Side-chain substitutions in a minibinder against a bacterial DNA methyltransferase

The target was the inducible methylated-DNA--protein-cysteine methyltransferase of Bacillus subtilis.

Target sequence: METNKPTLYWSLLMFKDWNFYIASTLKGLVFVGSQNKPIEELFEWARKRFPGSLLVEDDDKLEPYAVEITQYLEGKRKNFTVPVEYAGTQFQLAVWNALCEIPYGQTKSYSDIANDINKPAAVRAVGAAIGANPVLITVPCHRVIGKNGSLTGYRGGFEMKTLLLDLEKRASSEMDVPH

Starting minibinder sequence: SLRAEINAAIALYYELKAELGADSPEVKEVRKIVRELKREWLFRRSPEAFKKLFPPEQYEAMKRKVQ

A model of the two together, with the target as the first chain:
């Protein structure tokens, strides 16, 4: 047996103006990259969280994830069914799991998340964990905003966060407004 | 543009897959085209990453293609 290192399968997701890399193991999605960032973002993350992993391009293995993410970007999907495999500390996992409870089209503050995980004094540490989320979109860290509406702290940057929030606002309004 | 070519090829892939099934020769051919275009995108953005991910002969062939 040459190595016991995991294989990370990756693919370029491209849809309209969206372009970012996604990656999975055989267990589930582990990485969704920032809008318009080159593949080095994935390399740097994988070096930290999956040291020594083999990176293998595989559009077919990633297709189930790409389909759901694309449907979300179209405004046609609000909830994901694909498995996510978290790679992080126990504190990060607690934060990321709390993010997944924020309903589509809604937002929470950083303090709300700290309260949700029963660590209300840890707001700055919660912010750091939210910013370290490796699985953008599917783990919805874009739904956490500052008390004053600030969009800082998103790994994908201000523009990506704004686009995702606007998408969810439009899609929610269309479904909530019968004729 | 390369973005427009990739988007068009991906859209065609899903359209043909729905019409003809994943095993059809037409679907397999478009899937190869999508892969080639995505590799070109990667090379243009990250040539050193391409060099690390693919055999040297592929790197040299892509380098000649985009020059």
């Amino acid at each position: 047996m040459e190595t016991n290192k995991p294989t990370l399968y990756w693919s370029l997701l491209m849809f309209k103006d969206w372009n970012f890399y996604i990656a999975s193991t055989l267990k589930g999605l582990v990485f969704v990259g920032s809008q318009n960032k080159p593949i080095e973002e994935l390399f740097e993350w994988a070096r930290k969280r999956f040291p020594g992993s083999l990176l293998v391009e595989d559009d077919d293995k990633l297709e189930p994830y790409a389909v759901e993410i694309t449907q979300y970007l179209e405004g046609k999907r609000k909830n994901f069914t694909v498995p996510v495999e978290y790679a992080g500390t126990q504190f990060q996992l607690a934060v990321w799991n709390a993010l997944c409870e924020i309903p589509y089209g809604q937002t929470k503050s950083y303090s709300d998340i700290a309260n949700d995980i029963n660590k209300p004094a840890a707001v700055r540490a919660v912010g750091a964990a939210i910013g370290a989320n490796p699985v953008l979109i599917t783990v919805p860290c874009h739904r956490v905003i500052g008390k004053n509406g600030s969009l800082t702290g998103y790994r994908g940057g201000f523009e990506m966060k704004t686009l995702l929030l606007d998408l969810e606002k439009r899609a929610s309004s269309e479904m909530d407004v019968p004729h | 543009s390369l973005r427009a070519e990739i988007n068009a090829a991906i859209a065609l892939y899903y359209e043909l897959k729905a019409e003809l099934g994943a095993d059809s020769p037409e679907v397999k051919e478009v899937r190869k085209i999508v892969r080639e275009l995505k590799r070109e995108w990667l090379f243009r953005r990250s040539p050193e990453a391409f060099k690390k991910l693919f055999p040297p002969e592929q790197y040299e062939a892509m380098k000649r293609k985009v020059q």

Structures and outcomes were computed rather than measured, with each substitution's effect judged from how the predicted interface scored.

The first candidate, L42F/A49V, was inferior by the score to the starting design and was dropped. Binder Leu42, in helix 2, had rested against target Ile39, and phenylalanine also reached target Trp10. In helix 3, Val49 kept alanine's contact with target Phe43 and added Ile39 and Glu40. However, binder Leu53 lost its packing with target Trp10, and binder Arg39 with target Glu57, so the extra bulk may have displaced its neighbours.

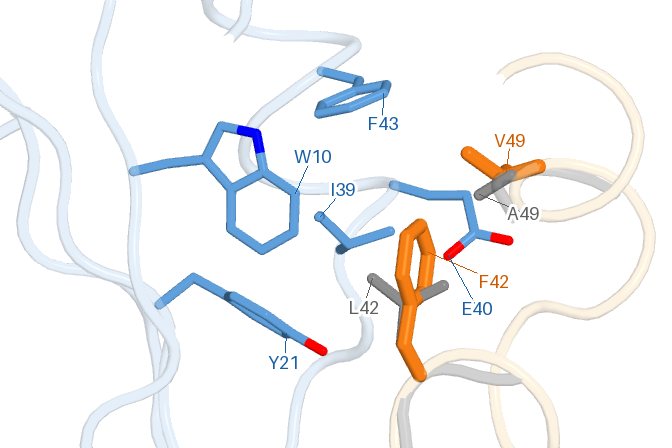
L42F and A49V near target Trp10, Ile39, Glu40 and Phe43, with old side chains gray, new ones orange and target residues blue. Dashes in these pictures mark polar contacts in a single prediction; only those that persist from model to model count as bonds in the text.

With R3Q/R45Q, predicted affinity was higher, and this became the best design so far. In helix 1, binder Gln3 retained arginine's packing against target Met14, added Asp17, and hydrogen-bonded to the backbone of Lys16 and Asp17. In helix 2, position 45 exchanged a hydrogen bond to the target's Asn36 backbone for one to Tyr21, plus contact with Pro38. Glutamine is shorter than arginine and both donates and accepts hydrogen bonds, which may have suited either site.

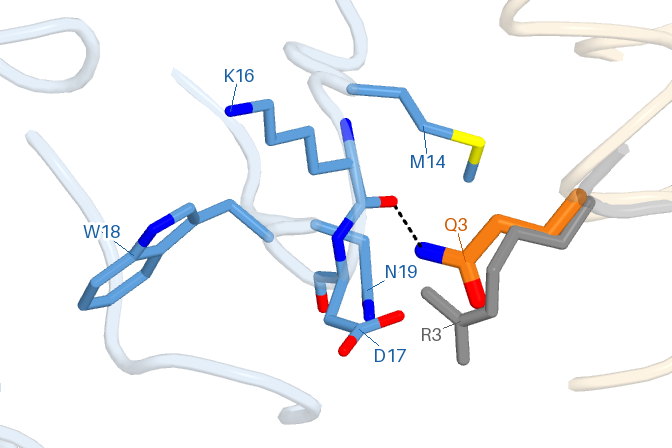
R3Q beside target Met14, Lys16, Asp17 and Trp18.

N7W/R35T left the score about level and was not kept. Tryptophan at binder position 7 lay against target Phe15 and Lys16 but gave up asparagine's hydrogen bond to the Lys16 backbone. Binder Thr35 hydrogen-bonded to target Asp59, which arginine had only grazed. Gains and losses may have cancelled.

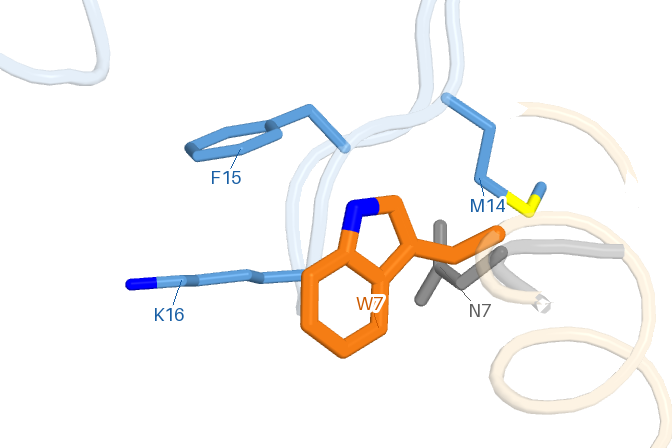
N7W beside target Met14, Phe15 and Lys16.

For Q45N/S46A/L53Y, predicted affinity was far lower, and the candidate was discarded. The binder's shorter Asn45 lost the hydrogen bond to target Tyr21, and its loop residue Ala46, lacking a hydroxyl, lost the one to target Glu40. Binder Leu53, in helix 3, had nestled among target Trp10, Ile39 and Phe43; tyrosine kept only Phe43, although it hydrogen-bonded to target Arg47. Any of these losses could have contributed.

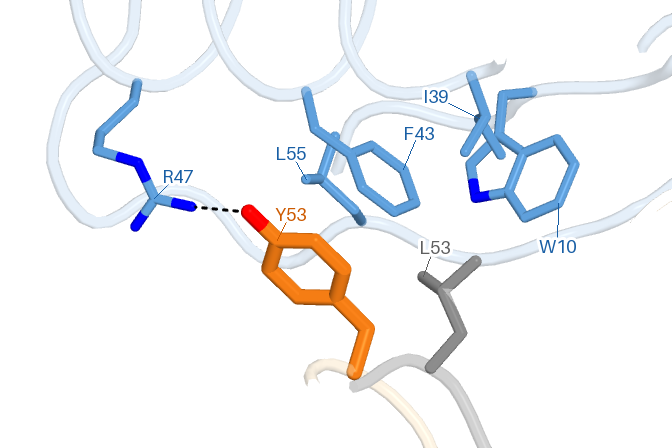
L53Y with target Trp10, Ile39, Phe43 and Arg47.

K38M/L53Y was far inferior by the score and was also rejected. Binder Lys38, in helix 2, had formed a salt bridge with target Asp59 and a hydrogen bond to the target's Leu12 backbone. Methionine lacks the charged amino group needed for both. The binder could not be placed reliably on the target, so its new contacts were unknown.

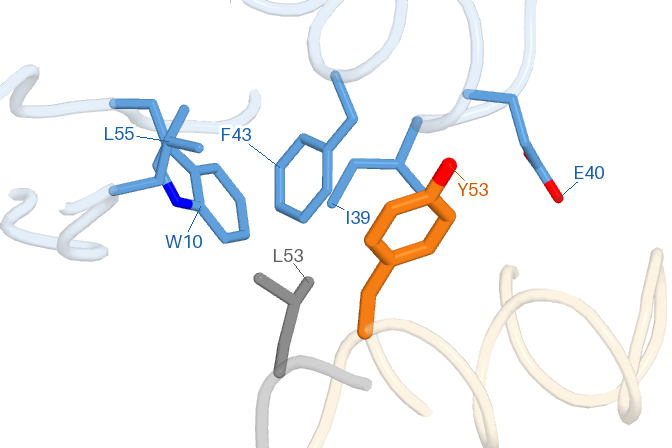
L53Y with target Trp10, Ile39, Phe43 and Leu55.

The pair R31Q/K52R gave slightly higher predicted affinity and was carried forward. In helix 2, binder Gln31 replaced a salt bridge to target Asp60 with a hydrogen bond. In helix 3, Arg52 settled against target Phe43, which lysine had scarcely reached. Arginine's flat guanidinium group suits aromatic rings, but either substitution could have supplied the small gain.

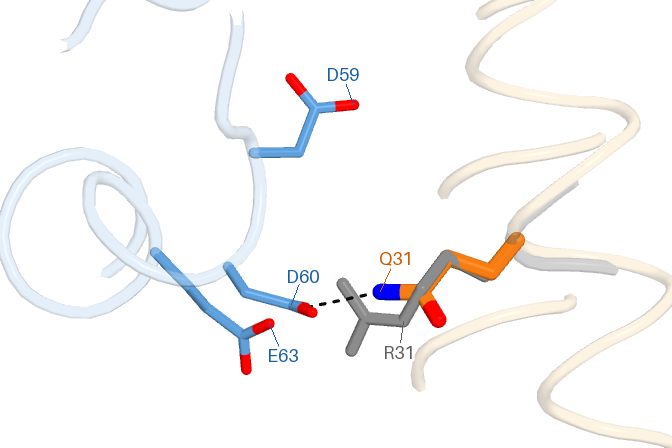
R31Q near target Asp59, Asp60 and Glu63.

Q31Y/V34K/A49L proved far inferior by the score and was set aside. Binder Tyr31 leaned on target Asp60 without glutamine's hydrogen bond, Lys34 gained a salt bridge to target Asp59, and Leu49 spread across target Ile39, Glu40 and Phe43. Meanwhile, binder Leu42 lost target Trp10 and Tyr21, and binder Tyr13 lost its hydrogen bond to target Glu63. As with valine earlier, a larger residue at position 49 may have gained contacts at the expense of the surrounding fit.

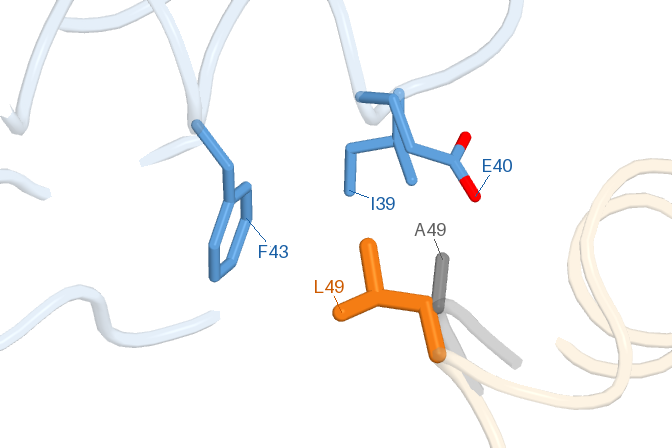
A49L beside target Ile39, Glu40 and Phe43.

After K17E/Q31R/R39Y, predicted affinity was lower, so the best design so far stood. Binder Lys17, in helix 1, had made a salt bridge with target Glu63; glutamate instead brought two negative charges together, a plausible penalty. Binder Arg31 recovered its salt bridge to target Asp60, while Tyr39 traded a salt bridge to target Glu57 for a hydrogen bond.

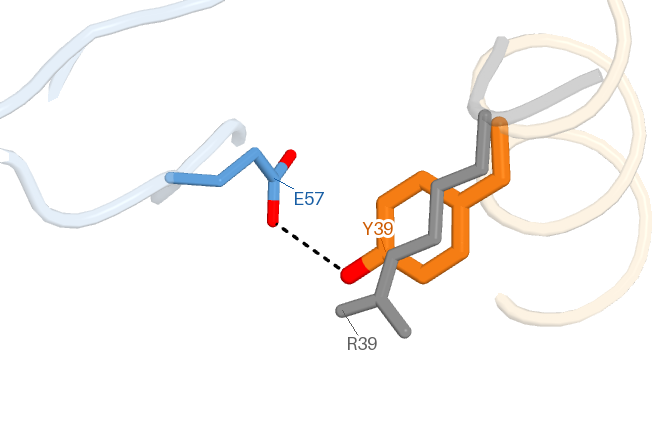
R39Y next to target Glu57.

The candidate Q3L/K17N/R35N had far lower predicted affinity and was dropped. Binder Leu3 could not reproduce glutamine's hydrogen bonds to the target backbone at Lys16, Asp17 and Trp18. Neutral Asn17 lost the salt bridge to target Glu63, and a new hydrogen bond from binder Asn35 to target Glu57 evidently did not compensate. Two polar attachments of helix 1 had gone together, leaving their separate costs unclear.

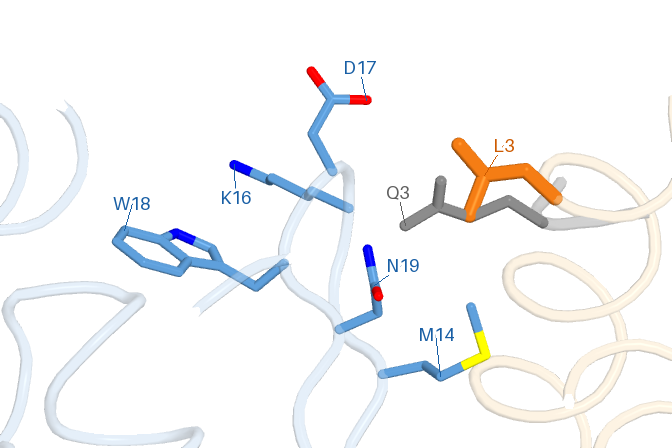
Q3L near target Met14, Lys16, Asp17 and Trp18.

I6T/R39H made little difference to predicted affinity and was not adopted. In helix 1, binder Thr6 touched target Met14 as isoleucine had. Binder His39 stayed against target Glu57, with a hydrogen bond replacing arginine's salt bridge. Both positions seemed to tolerate a smaller side chain that kept the same partner.

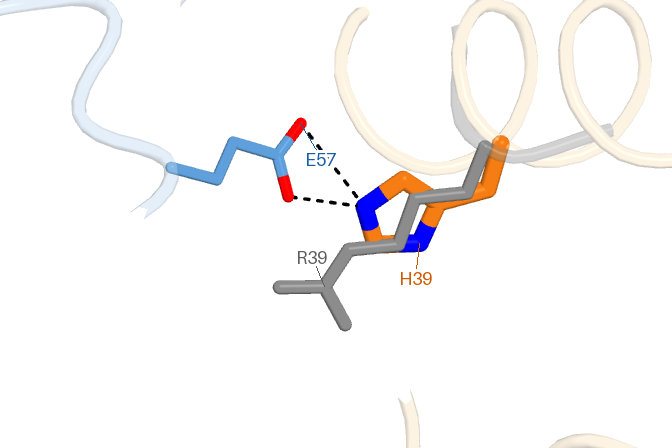
R39H next to target Glu57.

With K38W/L53I, the design was far inferior by the score and went no further. Tryptophan put a bulky, neutral ring where binder Lys38 had engaged target Leu12 and Asp59, and isoleucine changed the branching of the side chain facing target Trp10, Ile39 and Phe43. No dependable arrangement of the complex emerged. This had now accompanied both replacements of Lys38, suggesting that the lysine helped to position the binder.

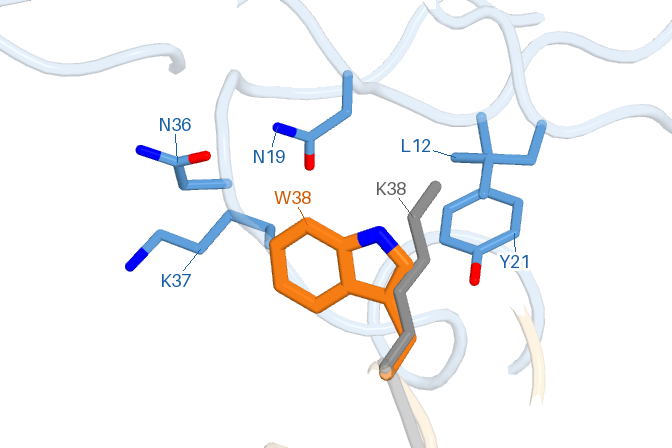
K38W, with the old binder laid onto the new pose, near target Leu12, Asn19, Tyr21 and Asn36.

Q3L/R52F scored about the same as the best design so far, which was retained. Binder Phe52 lay against target Phe43 as arginine had. Leu3 again forfeited the hydrogen bonds to the target backbone, while binder Asn7 and Ile10 gained packing with target Lys16 and Met14, respectively. Unless Phe52 masked a cost, Q3L alone was unlikely to explain the large drop with Q3L/K17N/R35N, which cast more suspicion on the loss of binder Lys17.

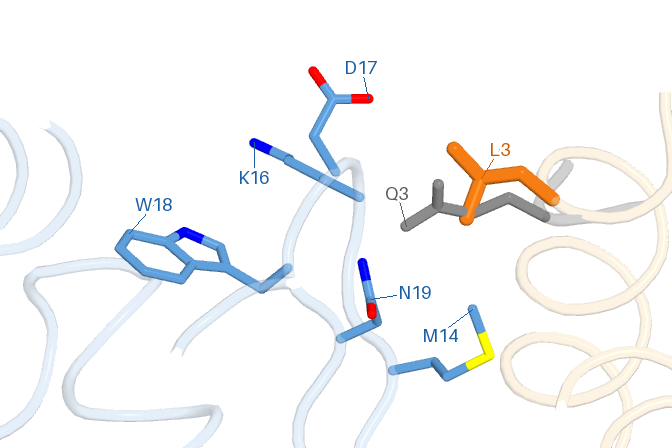
Q3L with target Met14, Lys16, Asp17 and Asn19.

W41F/Q45Y lowered predicted affinity and was rejected. In helix 2, binder Phe41 still covered target Leu12, Met14 and Asn19, as tryptophan had. Binder Tyr45, however, lost the hydrogen bond to target Tyr21 and only brushed Pro38, and nearby binder Leu42 lost target Trp10 and Tyr21. The contacts pointed more toward position 45 than position 41.

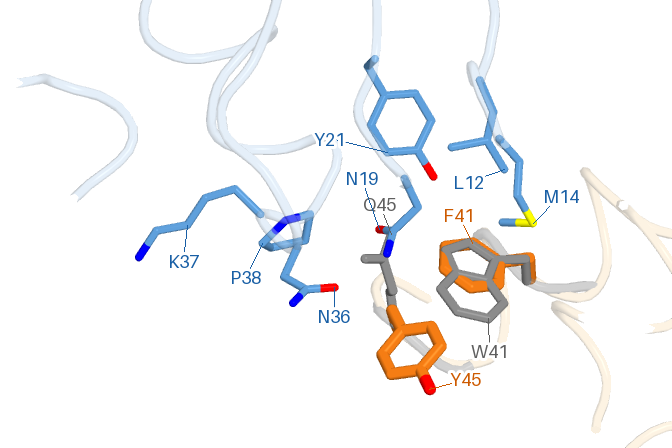
W41F and Q45Y among target Leu12, Met14, Asn19, Tyr21 and Pro38.

L12E/E36D was slightly superior by the score and became the best design so far. Neither binder position, 12 in helix 1 or 36 in helix 2, made consistent contact with the target before or after. The contacts did not explain the gain.

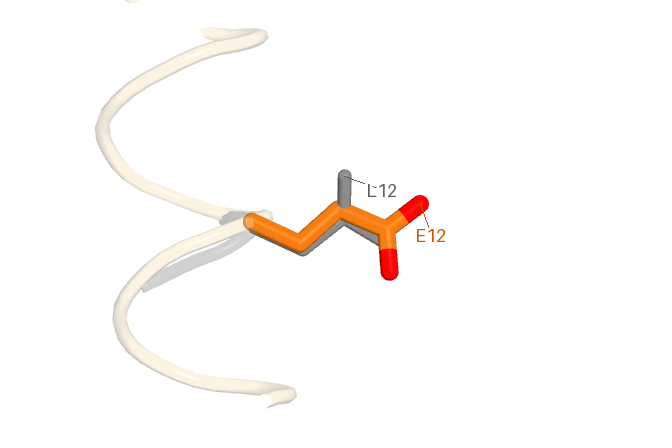
L12E on the binder, with no target residue close enough to be drawn.

For R39H/W41F/K65H, predicted affinity was essentially unchanged, and none of the three was kept. Binder His39 again hydrogen-bonded to target Glu57, Phe41 preserved tryptophan's partners, and position 65 in helix 4 remained off the interface. The apparent tolerance of Phe41 strengthened the inference that Q45Y had been the costly half of W41F/Q45Y.

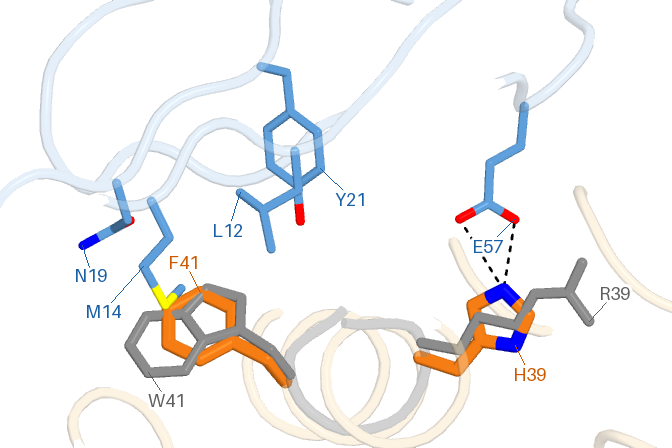
W41F and R39H with target Leu12, Met14, Asn19 and Glu57.

Y14F/Q31R was comparable by the score and was not carried forward. In helix 1, binder Phe14 kept tyrosine's packing against target Glu63 and Val67, suggesting that the hydroxyl was dispensable. Binder Arg31 restored the salt bridge to target Asp60, with no evident advantage over glutamine's hydrogen bond.

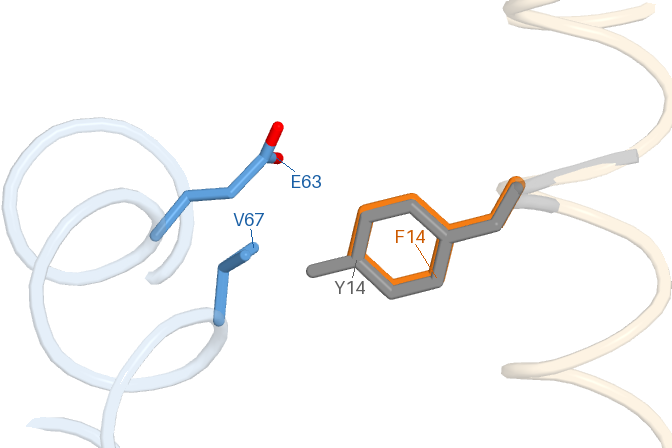
Y14F beside target Glu63 and Val67.

The combination Q31R/Q45H was inferior by the score and was discarded. Binder Arg31 now formed salt bridges with both target Asp60 and Glu63. Yet His45 lost the hydrogen bond to target Tyr21, binder Leu42 lost target Trp10 and Tyr21, and binder Leu53 lost target Ile39. Since Q31R had been tolerated in the preceding candidate, Q45H was the likelier cause.

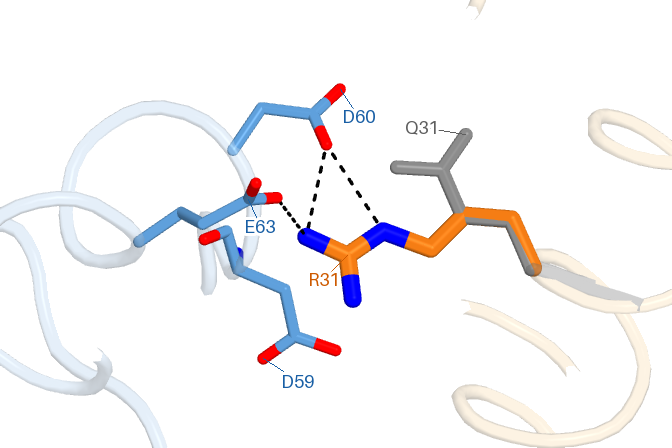
Q31R near target Asp59, Asp60 and Glu63.

With W41V/Q45F/L53I, predicted affinity was far lower, and the candidate was dropped. The binder's small Val41 kept target Leu12 and Met14 but no longer reached Asn19. Phe45 had no polar side-chain group to offer target Tyr21, and Ile53 kept target Trp10 and Phe43 but lost Ile39. Binder Leu42 also parted from target Tyr21 and Ile39, so the penalty may have been spread over the whole patch.

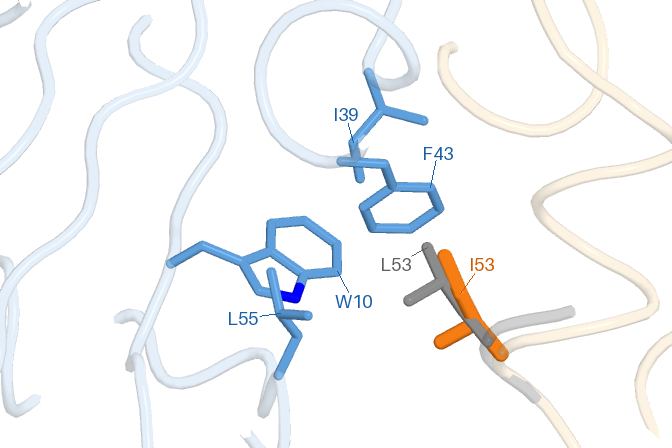
L53I with target Trp10, Ile39, Phe43 and Leu55.

E5R/I6T/V30A was superior by the score and was kept. Binder positions 5 and 30 had no lasting contact with the target before or after. Thr6 maintained the packing against target Met14, and binder Ile10 joined it there. That added contact had also appeared in candidates that did not improve, and I6T had made little difference alongside R39H, so the contacts gave no clear explanation.

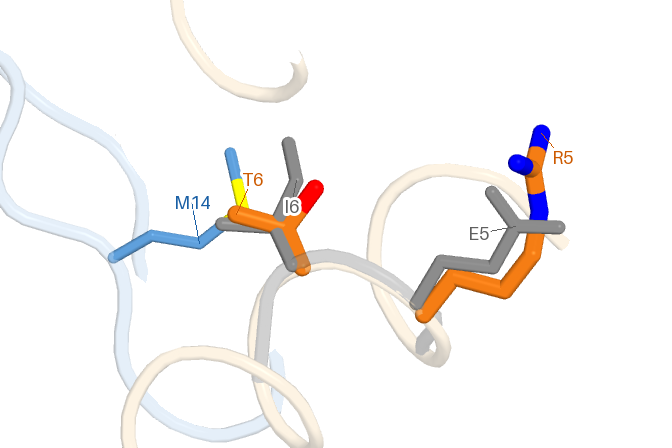
I6T and E5R with target Met14.

This candidate was the best overall, with far higher predicted affinity than the starting design and a confidently modelled interface. It carried R3Q/E5R/I6T/L12E/V30A/R31Q/E36D/R45Q/K52R.

Final minibinder sequence: SLQARTNAAIAEYYELKAELGADSPEVKEAQKIVRDLKREWLFRQSPEAFKRLFPPEQYEAMKRKVQ

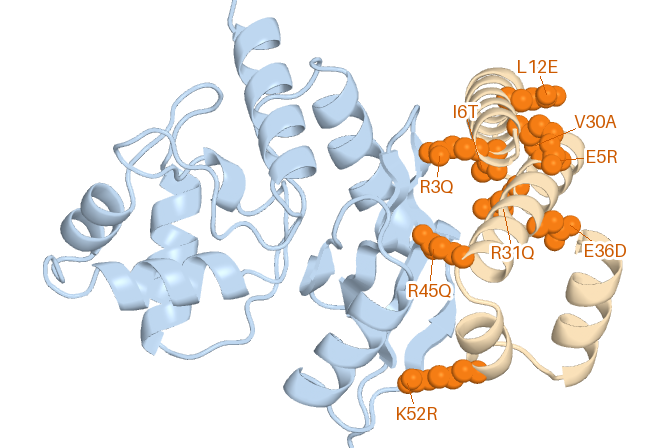
The whole final complex, with the target pale blue, the binder pale orange and the side chains that differ from the start as orange spheres.

Because substitutions always came in groups, the preferences of single positions remained inferences. The predictions favored a binder that covered the target's hydrophobic patch of Trp10, Tyr21, Ile39 and Phe43 with leucines at positions 42 and 53 and a small alanine at 49. Beside it, they favored binder Gln45, hydrogen-bonded to target Tyr21, and an aromatic residue at 41 over target Leu12, Met14 and Asn19. On the target's acidic stretch, they favored binder Lys38 paired with target Asp59, and binder Lys17 paired with target Glu63.

Other binder positions appeared more forgiving. Gln3 and Asn7 bonded to the target backbone in the best design, but each was replaced in a candidate that scored about level. Position 6 accepted isoleucine or threonine, 14 tyrosine or phenylalanine, 31 glutamine or arginine, 39 arginine or histidine, and 52 arginine or phenylalanine. The predictions disfavored candidates that removed binder Lys17 or Lys38, replaced Gln45 or Leu53, or enlarged Ala49, even when new contacts appeared in exchange.